Shaping a nanobody against a DUF5069 protein

The target is a DUF5069 domain-containing protein from Verrucomicrobiota: MRHLGSKGSWCRVEALVPRVQCWLQVALTEFLPGFNYKYMSEIIYPRSPRETMSGWVYLPRFVDKIRLHLAGKLPPDYQHNFTKGFDGSWLQAAGVTAEQMIEVVKNSVTDGQVADWVAKNIKKSDAEKTAFRDFVLKRGTEGGEITERLNMRKKESGLEHRNDITTFVDYIDADEKRI

The starting binder is a nanobody (VHH) of 126 residues: DVQLVESGGGLVQAGGSLRVSCAASGRRIKRYIFGWFRQAPGKEREFVAAIRWYDGKTYYADSVKGRFTISRDSAKNTVYLQMNSLKPEDTAVYYCAAMLSEQSDEVGDPEGYYYWGQGTQVTVSS

Predicted complex (target, then binder):
Amino acid sequence: MRHLGSKGSWCRVEALVPRVQCWLQVALTEFLPGFNYKYMSEIIYPRSPRETMSGWVYLPRFVDKIRLHLAGKLPPDYQHNFTKGFDGSWLQAAGVTAEQMIEVVKNSVTDGQVADWVAKNIKKSDAEKTAFRDFVLKRGTEGGEITERLNMRKKESGLEHRNDITTFVDYIDADEKRI
Amino acid sequence: DVQLVESGGGLVQAGGSLRVSCAASGRRIKRYIFGWFRQAPGKEREFVAAIRWYDGKTYYADSVKGRFTISRDSAKNTVYLQMNSLKPEDTAVYYCAAMLSEQSDEVGDPEGYYYWGQGTQVTVSS
């Protein structure tokens, strides 16, 4: 499998712990005697939703999810939401389907190749990309049902005491231990 | 990453009671609905009961309503299934499983559950 050379991504040599392997190791230890759980290392998350590719915030994270999905290594709870939520928001803003973007990533080796395809084939203005960026980075601050959903997620993850978490992007980064 | 370990199965006479337990560990326990399913030999896995962790909302299959009670202990991260008035038809391997709480309209569908325990045998003698 390809390794992606960016900070905090699962391409890092010092942190060779694919998340799928961590979960598979727990199941295999219970059903296959001799399989040693200690050979699994820590979970590697998709990149932060704050990272940017080709002027699109969030896109590096979605690319990581696609790569994990194609390898059969996207954790089940992430698989449930795959292509939905912010993934879906990017697909809608960019004007591409999930199937199309999965194929693009499947046929690419590097982030540079994905970024080049996006730059060439997605003709959205800087203003449109900025509107998407603002939506993503402010999601959860709108009040009402959206903010209540954020508060529920914080409670579900034991983060209700964290006053620095005011957006879904903050929540994802805290839940995945980047902040 | 949720790990589920069932315990408390055994042999019991019809009309008796038994409590099975599911110890949950891992990250984000509060995000999940925890369900009990059962599978008798030669049959498909069937929904029994579920509980949504963060607010305690419960769900029951019609076949067990009034006889079975699902509960949780937040201090121990453990889900319980109290089974009363047991019948020979309740004989099965009982499995604990977990799904995301936002999927609550799918609570009876085993394919919506991402994490499964290895099961505990409950046998009700006639």
């Amino acid at each position: 499998m390809r390794h992606l050379g960016s900070k905090g991504s699962w391409c890092r040599v010092e942190a060779l712990v694919p998340r799928v392997q961590c979960w598979l190791q727990v199941a295999l230890t219970e059903f296959l005697p001799g399989f040693n759980y200690k050979y699994m290392s820590e979970i590697i998350y998709p990149r932060s939703p704050r990272e940017t590719m080709s002027g699109w915030v969030y896109l590096p994270r979605f690319v990581d999810k696609i790569r994990l999905h194609l390898a059969g290594k996207l954790p089940p709870d992430y698989q449930h939401n795959f292509t939905k939520g912010f993934d879906g928001s990017w697909l809608q803003a960019a004007g591409v389907t999930a199937e199309q973007m999965i194929e693009v990533v499947k046929n690419s080796v590097t982030d540079g190749q994905v970024a080049d395809w996006v730059a060439k084939n997605i003709k959205k203005s800087d203003a449109e990309k900025t509107a998407f960026r603002d939506f993503v980075l402010k999601r959860g601050t709108e009040g009402g049902e959206i903010t209540e959903r954020l508060n529920m997620r914080k409670k579900e993850s034991g983060l209700e005491h964290r006053n620095d978490i005011t957006t879904f992007v903050d929540y994802i980064d805290a839940d995945e231990k980047r902040i | 990453d949720v790990q589920l370990v069932e315990s408390g199965g055994g042999l019991v006479q019809a009309g008796g009671s038994l409590r099975v337990s599911c110890a949950a560990s891992g990250r984000r326990i509060k995000r999940y609905i925890f369900g009990w399913f059962r599978q008798a030999p030669g049959k498909e896995r069937e929904f029994v009961a579920a509980i949504r962790w963060y607010d305690g909302k419960t769900y029951y299959a019609d076949s067990v309503k009034g006889r079975f009670t699902i509960s949780r202990d937040s201090a121990k991260n453990t889900v319980y299934l109290q089974m009363n008035s047991l019948k020979p038809e309740d004989t099965a391997v009982y499995y604990c499983a977990a799904m995301l709480s936002e999927q609550s309209d799918e609570v009876g569908d085993p394919e919506g559950y991402y994490y499964w325990g290895q099961g505990t045998q409950v046998t009700v003698s006639s």

The site on the target is largely helical. One side includes P76, D77, Y78 and H80, followed by the loop residue N81. Another includes M152, R153, K155, E156 and S157. Helical Y171 and D175 and the loop residues I43 and Y45 add to this mix of charged, polar and nonpolar groups. Numbering runs sequentially along each chain and follows no antibody scheme.

Every structure and every effect on binding here is a computer prediction, not a measurement. Each mutant is compared with the template, the best design so far, which at first is the starting nanobody.

The first mutant pairs L100→F with S101→D in the binder's CDR3, and its predicted affinity is lower. It adds an aromatic ring and a negative charge side by side. Neither it nor the template can be placed reliably on the target, so contacts cannot explain the difference.

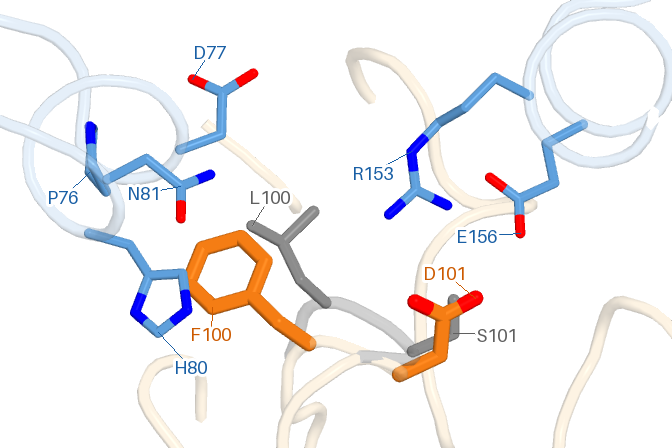
Binder replacements L100→F and S101→D, with old side chains in gray, new ones in orange and target residues including D77, H80 and E156 in blue. Only one of the repeated predictions is pictured each time, with dashes for its possible hydrogen bonds; only those that persist from model to model count as bonds in the text.

Combining S101→Y with Y115→D, both in CDR3, is predicted to be harmful. One position gains a bulky ring while the other trades its ring for an acid. The binding mode stays uncertain, and neither replacement can be singled out.

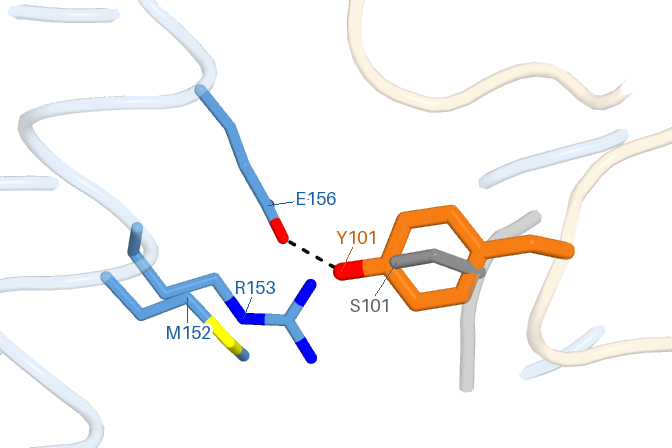
The binder's S101→Y with target residues M152, R153 and E156.

R31→K in CDR1 together with L100→K in CDR3 is inferior by the score. The first keeps a positive charge, and the second puts one where a hydrophobic side chain stood. Again there are no trustworthy contacts to interpret.

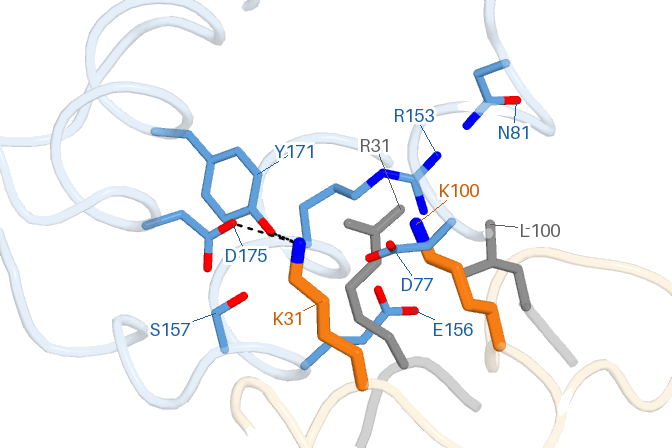
The binder's R31→K and L100→K with target residues including D77, N81, E156 and D175.

With K30→R in CDR1 and E102→G in CDR3, predicted affinity is about the same. The pair swaps one basic group for another and removes an acid, without settling the nanobody into a clear position. The starting sequence remains the template.

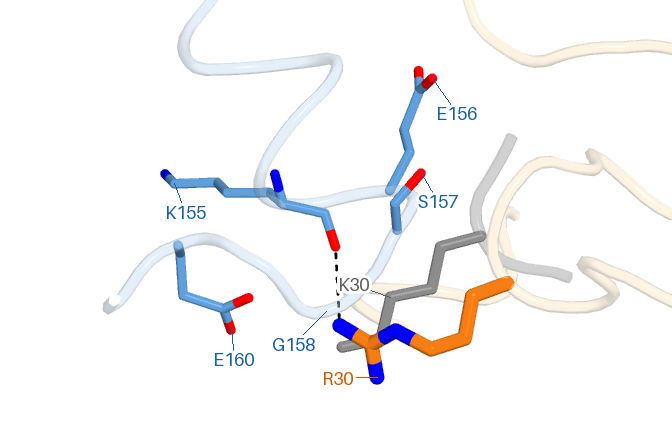
The binder's K30→R with target residues K155, E156, S157, G158 and E160.

The CDR3 pair S101→T and E102→V is expected to reduce affinity. Both new side chains branch close to the backbone, which can restrict a loop's shape, but the placement is too uncertain to reveal a cause.

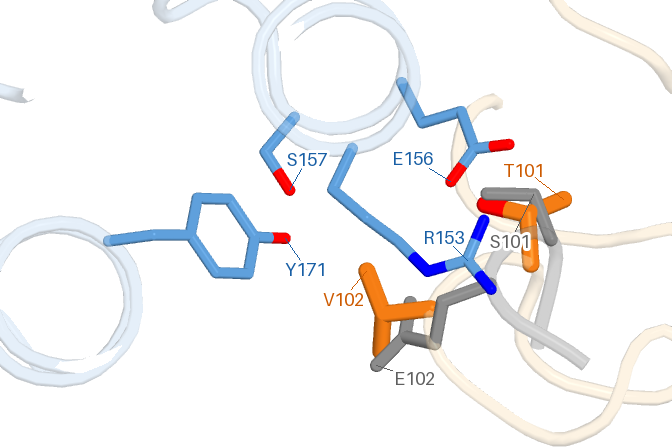
The binder's S101→T and E102→V with target residues R153, E156, S157 and Y171, the old binder laid onto the new pose.

K30→R in CDR1 with Y54→F in CDR2 gives higher predicted affinity, and the nanobody now takes a well-defined position. Its R30 hydrogen-bonds to the backbone of target K155, lies against E156 and G158, and forms a salt bridge with E160. Its F54 rests on target M152, K155 and E156, where methionine and the carbon stems of two charged residues plausibly suit a nonpolar ring. The earlier mutant containing K30→R made little difference, which hints at a role for F54, but that mutant also changed binder E102, so the credit stays shared. Both replacements enter the template.

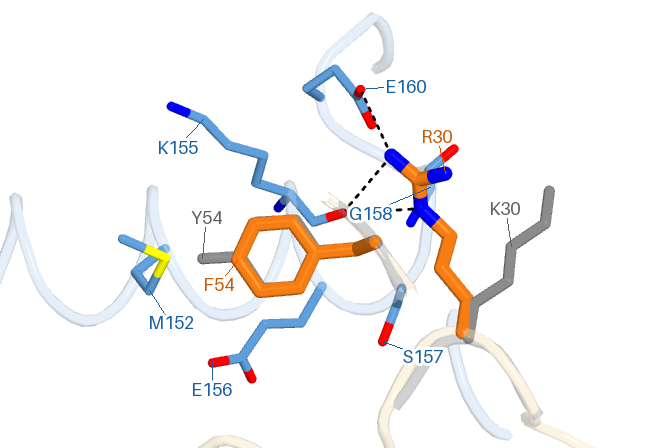
The binder's K30→R and Y54→F with target residues including M152, K155, E156 and E160, the old binder laid onto the new pose.

On its own, E102→D in CDR3 is predicted to be damaging. In the template, binder E102 makes a hydrogen bond to target N81 and a salt bridge with target R153. With aspartate, the complex no longer has a dependable arrangement. The charge is unchanged and the side chain is one carbon shorter, so reach is the likely problem.

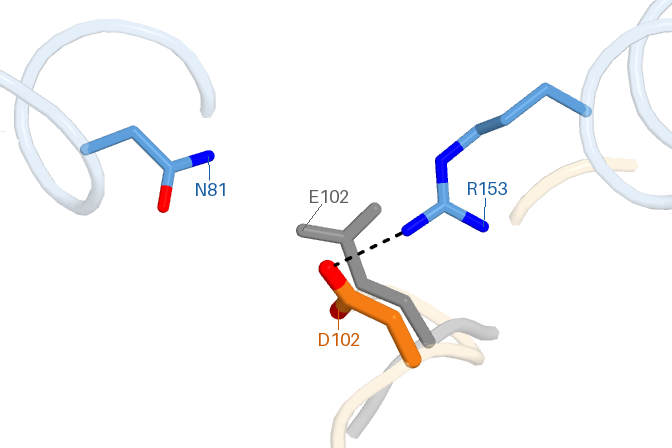
The binder's E102→D with target residues N81 and R153.

A mutant carrying R27→L in CDR1 and Y114→W in CDR3 is superior by the score. Binder R27 lies against target I43, whereas L27 sits on target P76, a natural partner for an aliphatic side chain. Binder W114 keeps the tyrosine's packing and hydrogen bond with target H80 but gives up its contact with P76.

Elsewhere, the binder's framework residue V2 meets target P76, and its Y32 gains a hydrogen bond to the backbone of target D77. In exchange, binder R30 loses target G158 and E160, and binder Q103 leaves target H80. Better nonpolar cover for the proline may outweigh those losses, though the two replacements cannot be separated. Both are carried forward.

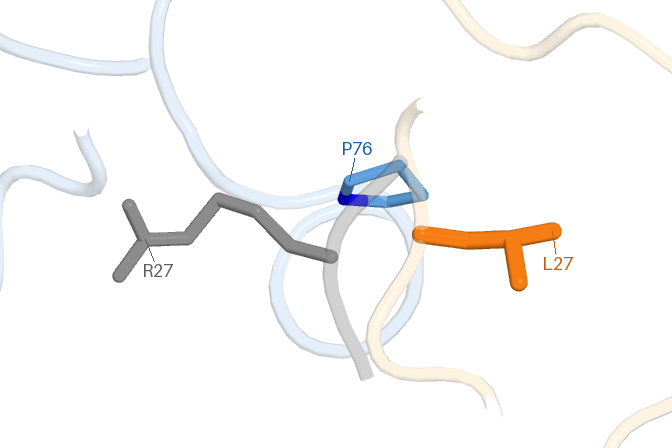
The binder's R27→L with target P76, the old binder laid onto the new pose.

R31→K, this time alone, is predicted to be helpful. In the template's CDR1, R31 lies against target D77 and E156 and forms salt bridges with both, but it also sits near the positive charge of target R153. K31 stays against D77, hydrogen-bonds to target S157 and Y171, and pairs with target D175. Nearby, binder R28 gains a hydrogen bond to target Y45 and stops packing against Y78, while binder Y115 eases off target P76.

Lysine seems to fit this polar patch while avoiding the repulsion. Its earlier appearance came with L100→K and in a different template, a reminder that a pair's result need not hold for each member. K31 joins the template.

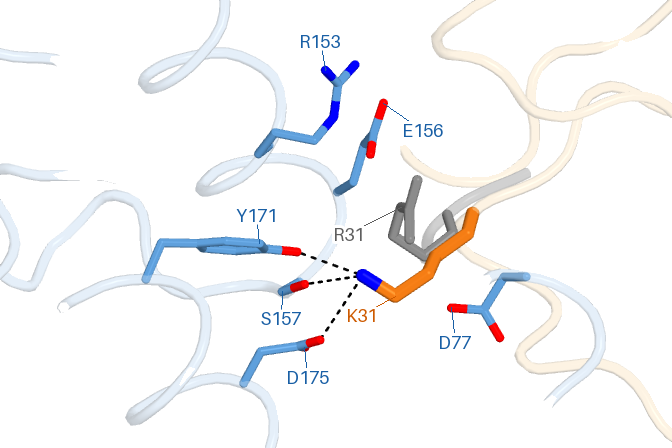
The binder's R31→K with target residues D77, R153, E156, S157, Y171 and D175.

Predicted affinity is lower for R30→W in CDR1. The template's arginine hydrogen-bonds to the backbone of target K155 and E156, while tryptophan simply leans on target S157. Binder R28 and Y115 regain their packing against target Y78 and P76 respectively, but this apparently does not make up for the lost hydrogen bonds.

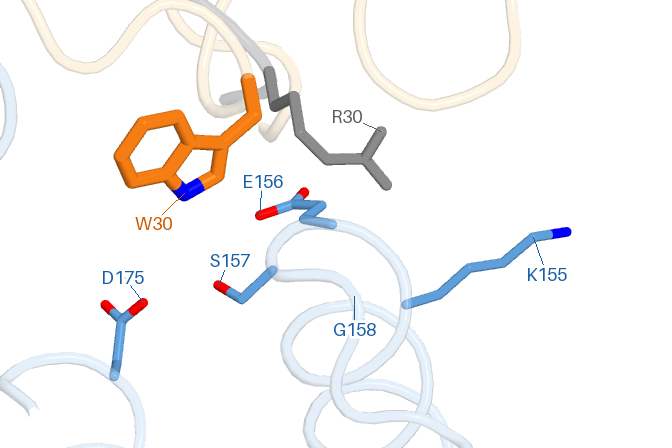
The binder's R30→W with target residues including K155, E156 and S157.

Y32→H in CDR1 with Y115→R in CDR3 is predicted to be harmful. Binder Y32 presses against target D77 and hydrogen-bonds to its backbone, whereas the smaller histidine only grazes it. Binder Y115 has a marginal contact with target P76, and arginine finds no lasting partner.

The binder also loses the hydrogen bond from its R28 to target Y45 and the packing of its K31 against target D77, although its R28 and W114 pick up packing with target Y78 and P76 respectively. A looser fit around D77 may be the cause, but either replacement could contribute.

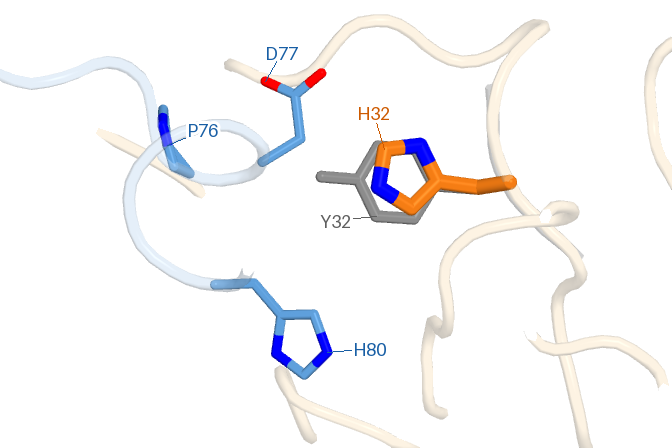
The binder's Y32→H with target residues P76, D77 and H80.

The CDR1 pair G26→R and Y32→F is expected to enhance affinity. Binder position 26 only brushes target P76, whether as glycine or as arginine. Binder F32 gives up the hydrogen bond to the backbone of target D77, but its ring now covers both P76 and D77. Binder Y115 also settles against target P76 and hydrogen-bonds to its backbone, while binder S101 loses a hydrogen bond to target E156. The contacts suggest that closer packing around the proline matters, though a contribution from the new charge cannot be excluded. The template takes both replacements.

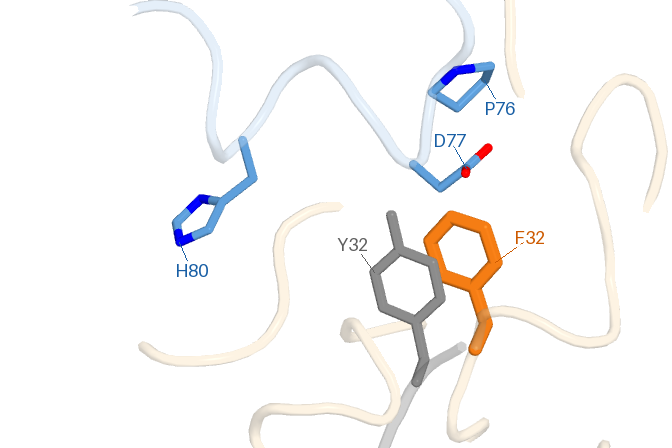
The binder's Y32→F with target residues P76, D77 and H80.

With F32→L in CDR1 and F54→S in CDR2, predicted affinity is far lower. Leucine fails to hold the ring's contacts with target P76 and D77. Serine hardly reaches target E156, where phenylalanine spans M152, K155 and E156. The nanobody shifts, and its V2 leaves target P76, its R30 loses the bond to the backbone of target K155, and its E102 no longer lies against target R153. Removing a ring from each side of the site probably undermines the whole arrangement, though each ring's share is unknown.

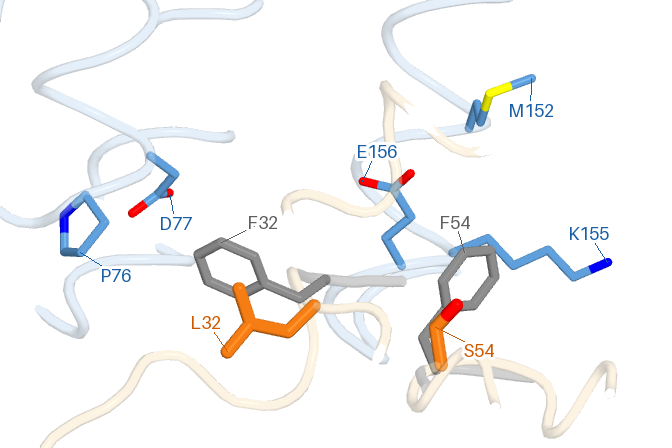
The binder's F32→L and F54→S with target residues P76, D77, M152, K155 and E156.

The single CDR1 replacement R28→I is predicted to be severely damaging. Binder R28 lies along target I43 and Y45, hydrogen-bonds to Y45 and Y78, and forms salt bridges with D77 and D175. With isoleucine, no reliable binding mode emerges. A short hydrocarbon side chain offers neither charge nor hydrogen bonds, which suggests that this arginine is an anchor.

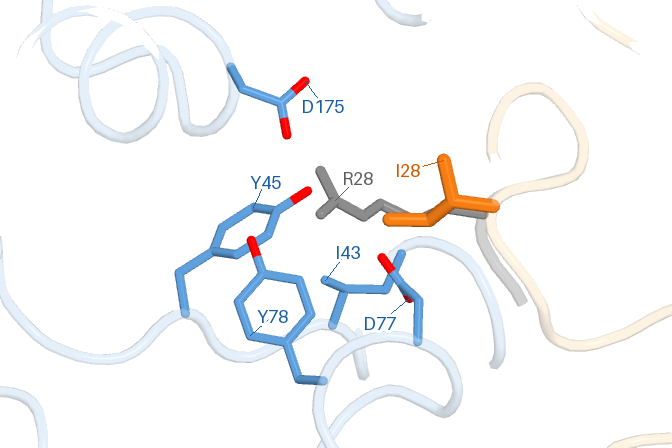
The binder's R28→I with target residues I43, Y45, D77, Y78 and D175.

F54→E in CDR2 is far inferior by the score. The ring that rests on target M152, K155 and E156 is gone, and the nanobody's placement becomes uncertain. Glutamate could in principle pair with K155, but it probably sacrifices nonpolar packing while bringing a negative charge close to E156.

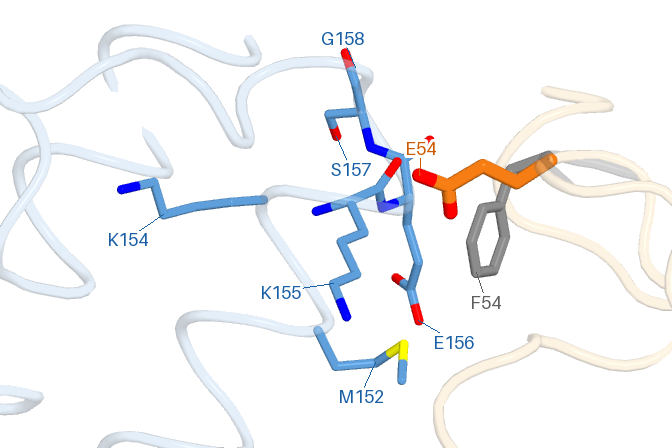
The binder's F54→E with target residues including M152, K155 and E156, the mutant laid onto the template's pose.

The best design overall carries G26→R, R27→L, K30→R, R31→K, Y32→F, Y54→F and Y114→W. Its interface is modelled with confidence, and its predicted affinity is far higher than that of the starting nanobody.

Its sequence is: DVQLVESGGGLVQAGGSLRVSCAASRLRIRKFIFGWFRQAPGKEREFVAAIRWFDGKTYYADSVKGRFTISRDSAKNTVYLQMNSLKPEDTAVYYCAAMLSEQSDEVGDPEGYWYWGQGTQVTVSS

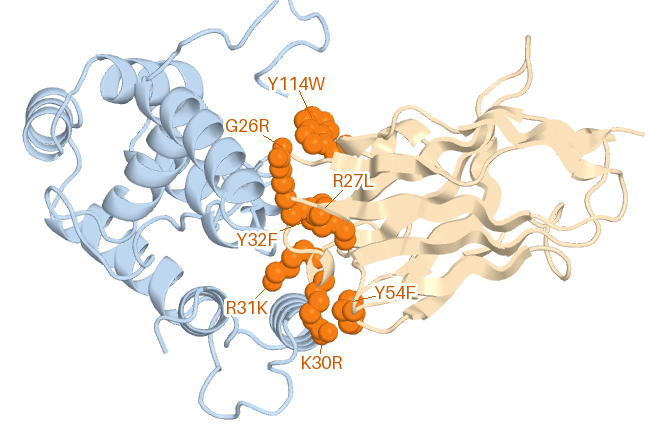
The whole final complex, with the target in pale blue, the binder in pale orange and side chains that differ from the start as orange spheres.

The predictions favor a binder whose CDR1 brings well-placed positive side chains to this target. Arginine at 28 reaches target D77 and D175 and the tyrosines Y45 and Y78. Lysine at 31 engages target S157, Y171 and D175, and arginine at 30 bonds to the target backbone at K155 and E156. In CDR3, position 102 supplies the opposite charge, with a glutamate long enough to reach target N81 and R153.

Around these polar contacts, the predictions favor nonpolar and aromatic packing. Binder V2, L27, F32 and Y115 gather around target P76, binder L100 and W114 meet target H80, and binder F54 covers target M152, K155 and E156. Several of these choices are supported only by contacts or by paired replacements. The changes to avoid, as computed, are trading the arginines at binder 28 or 30 for hydrophobic residues, shortening the acid at 102, putting an acid at 54, and stripping the rings from 32 and 54 together.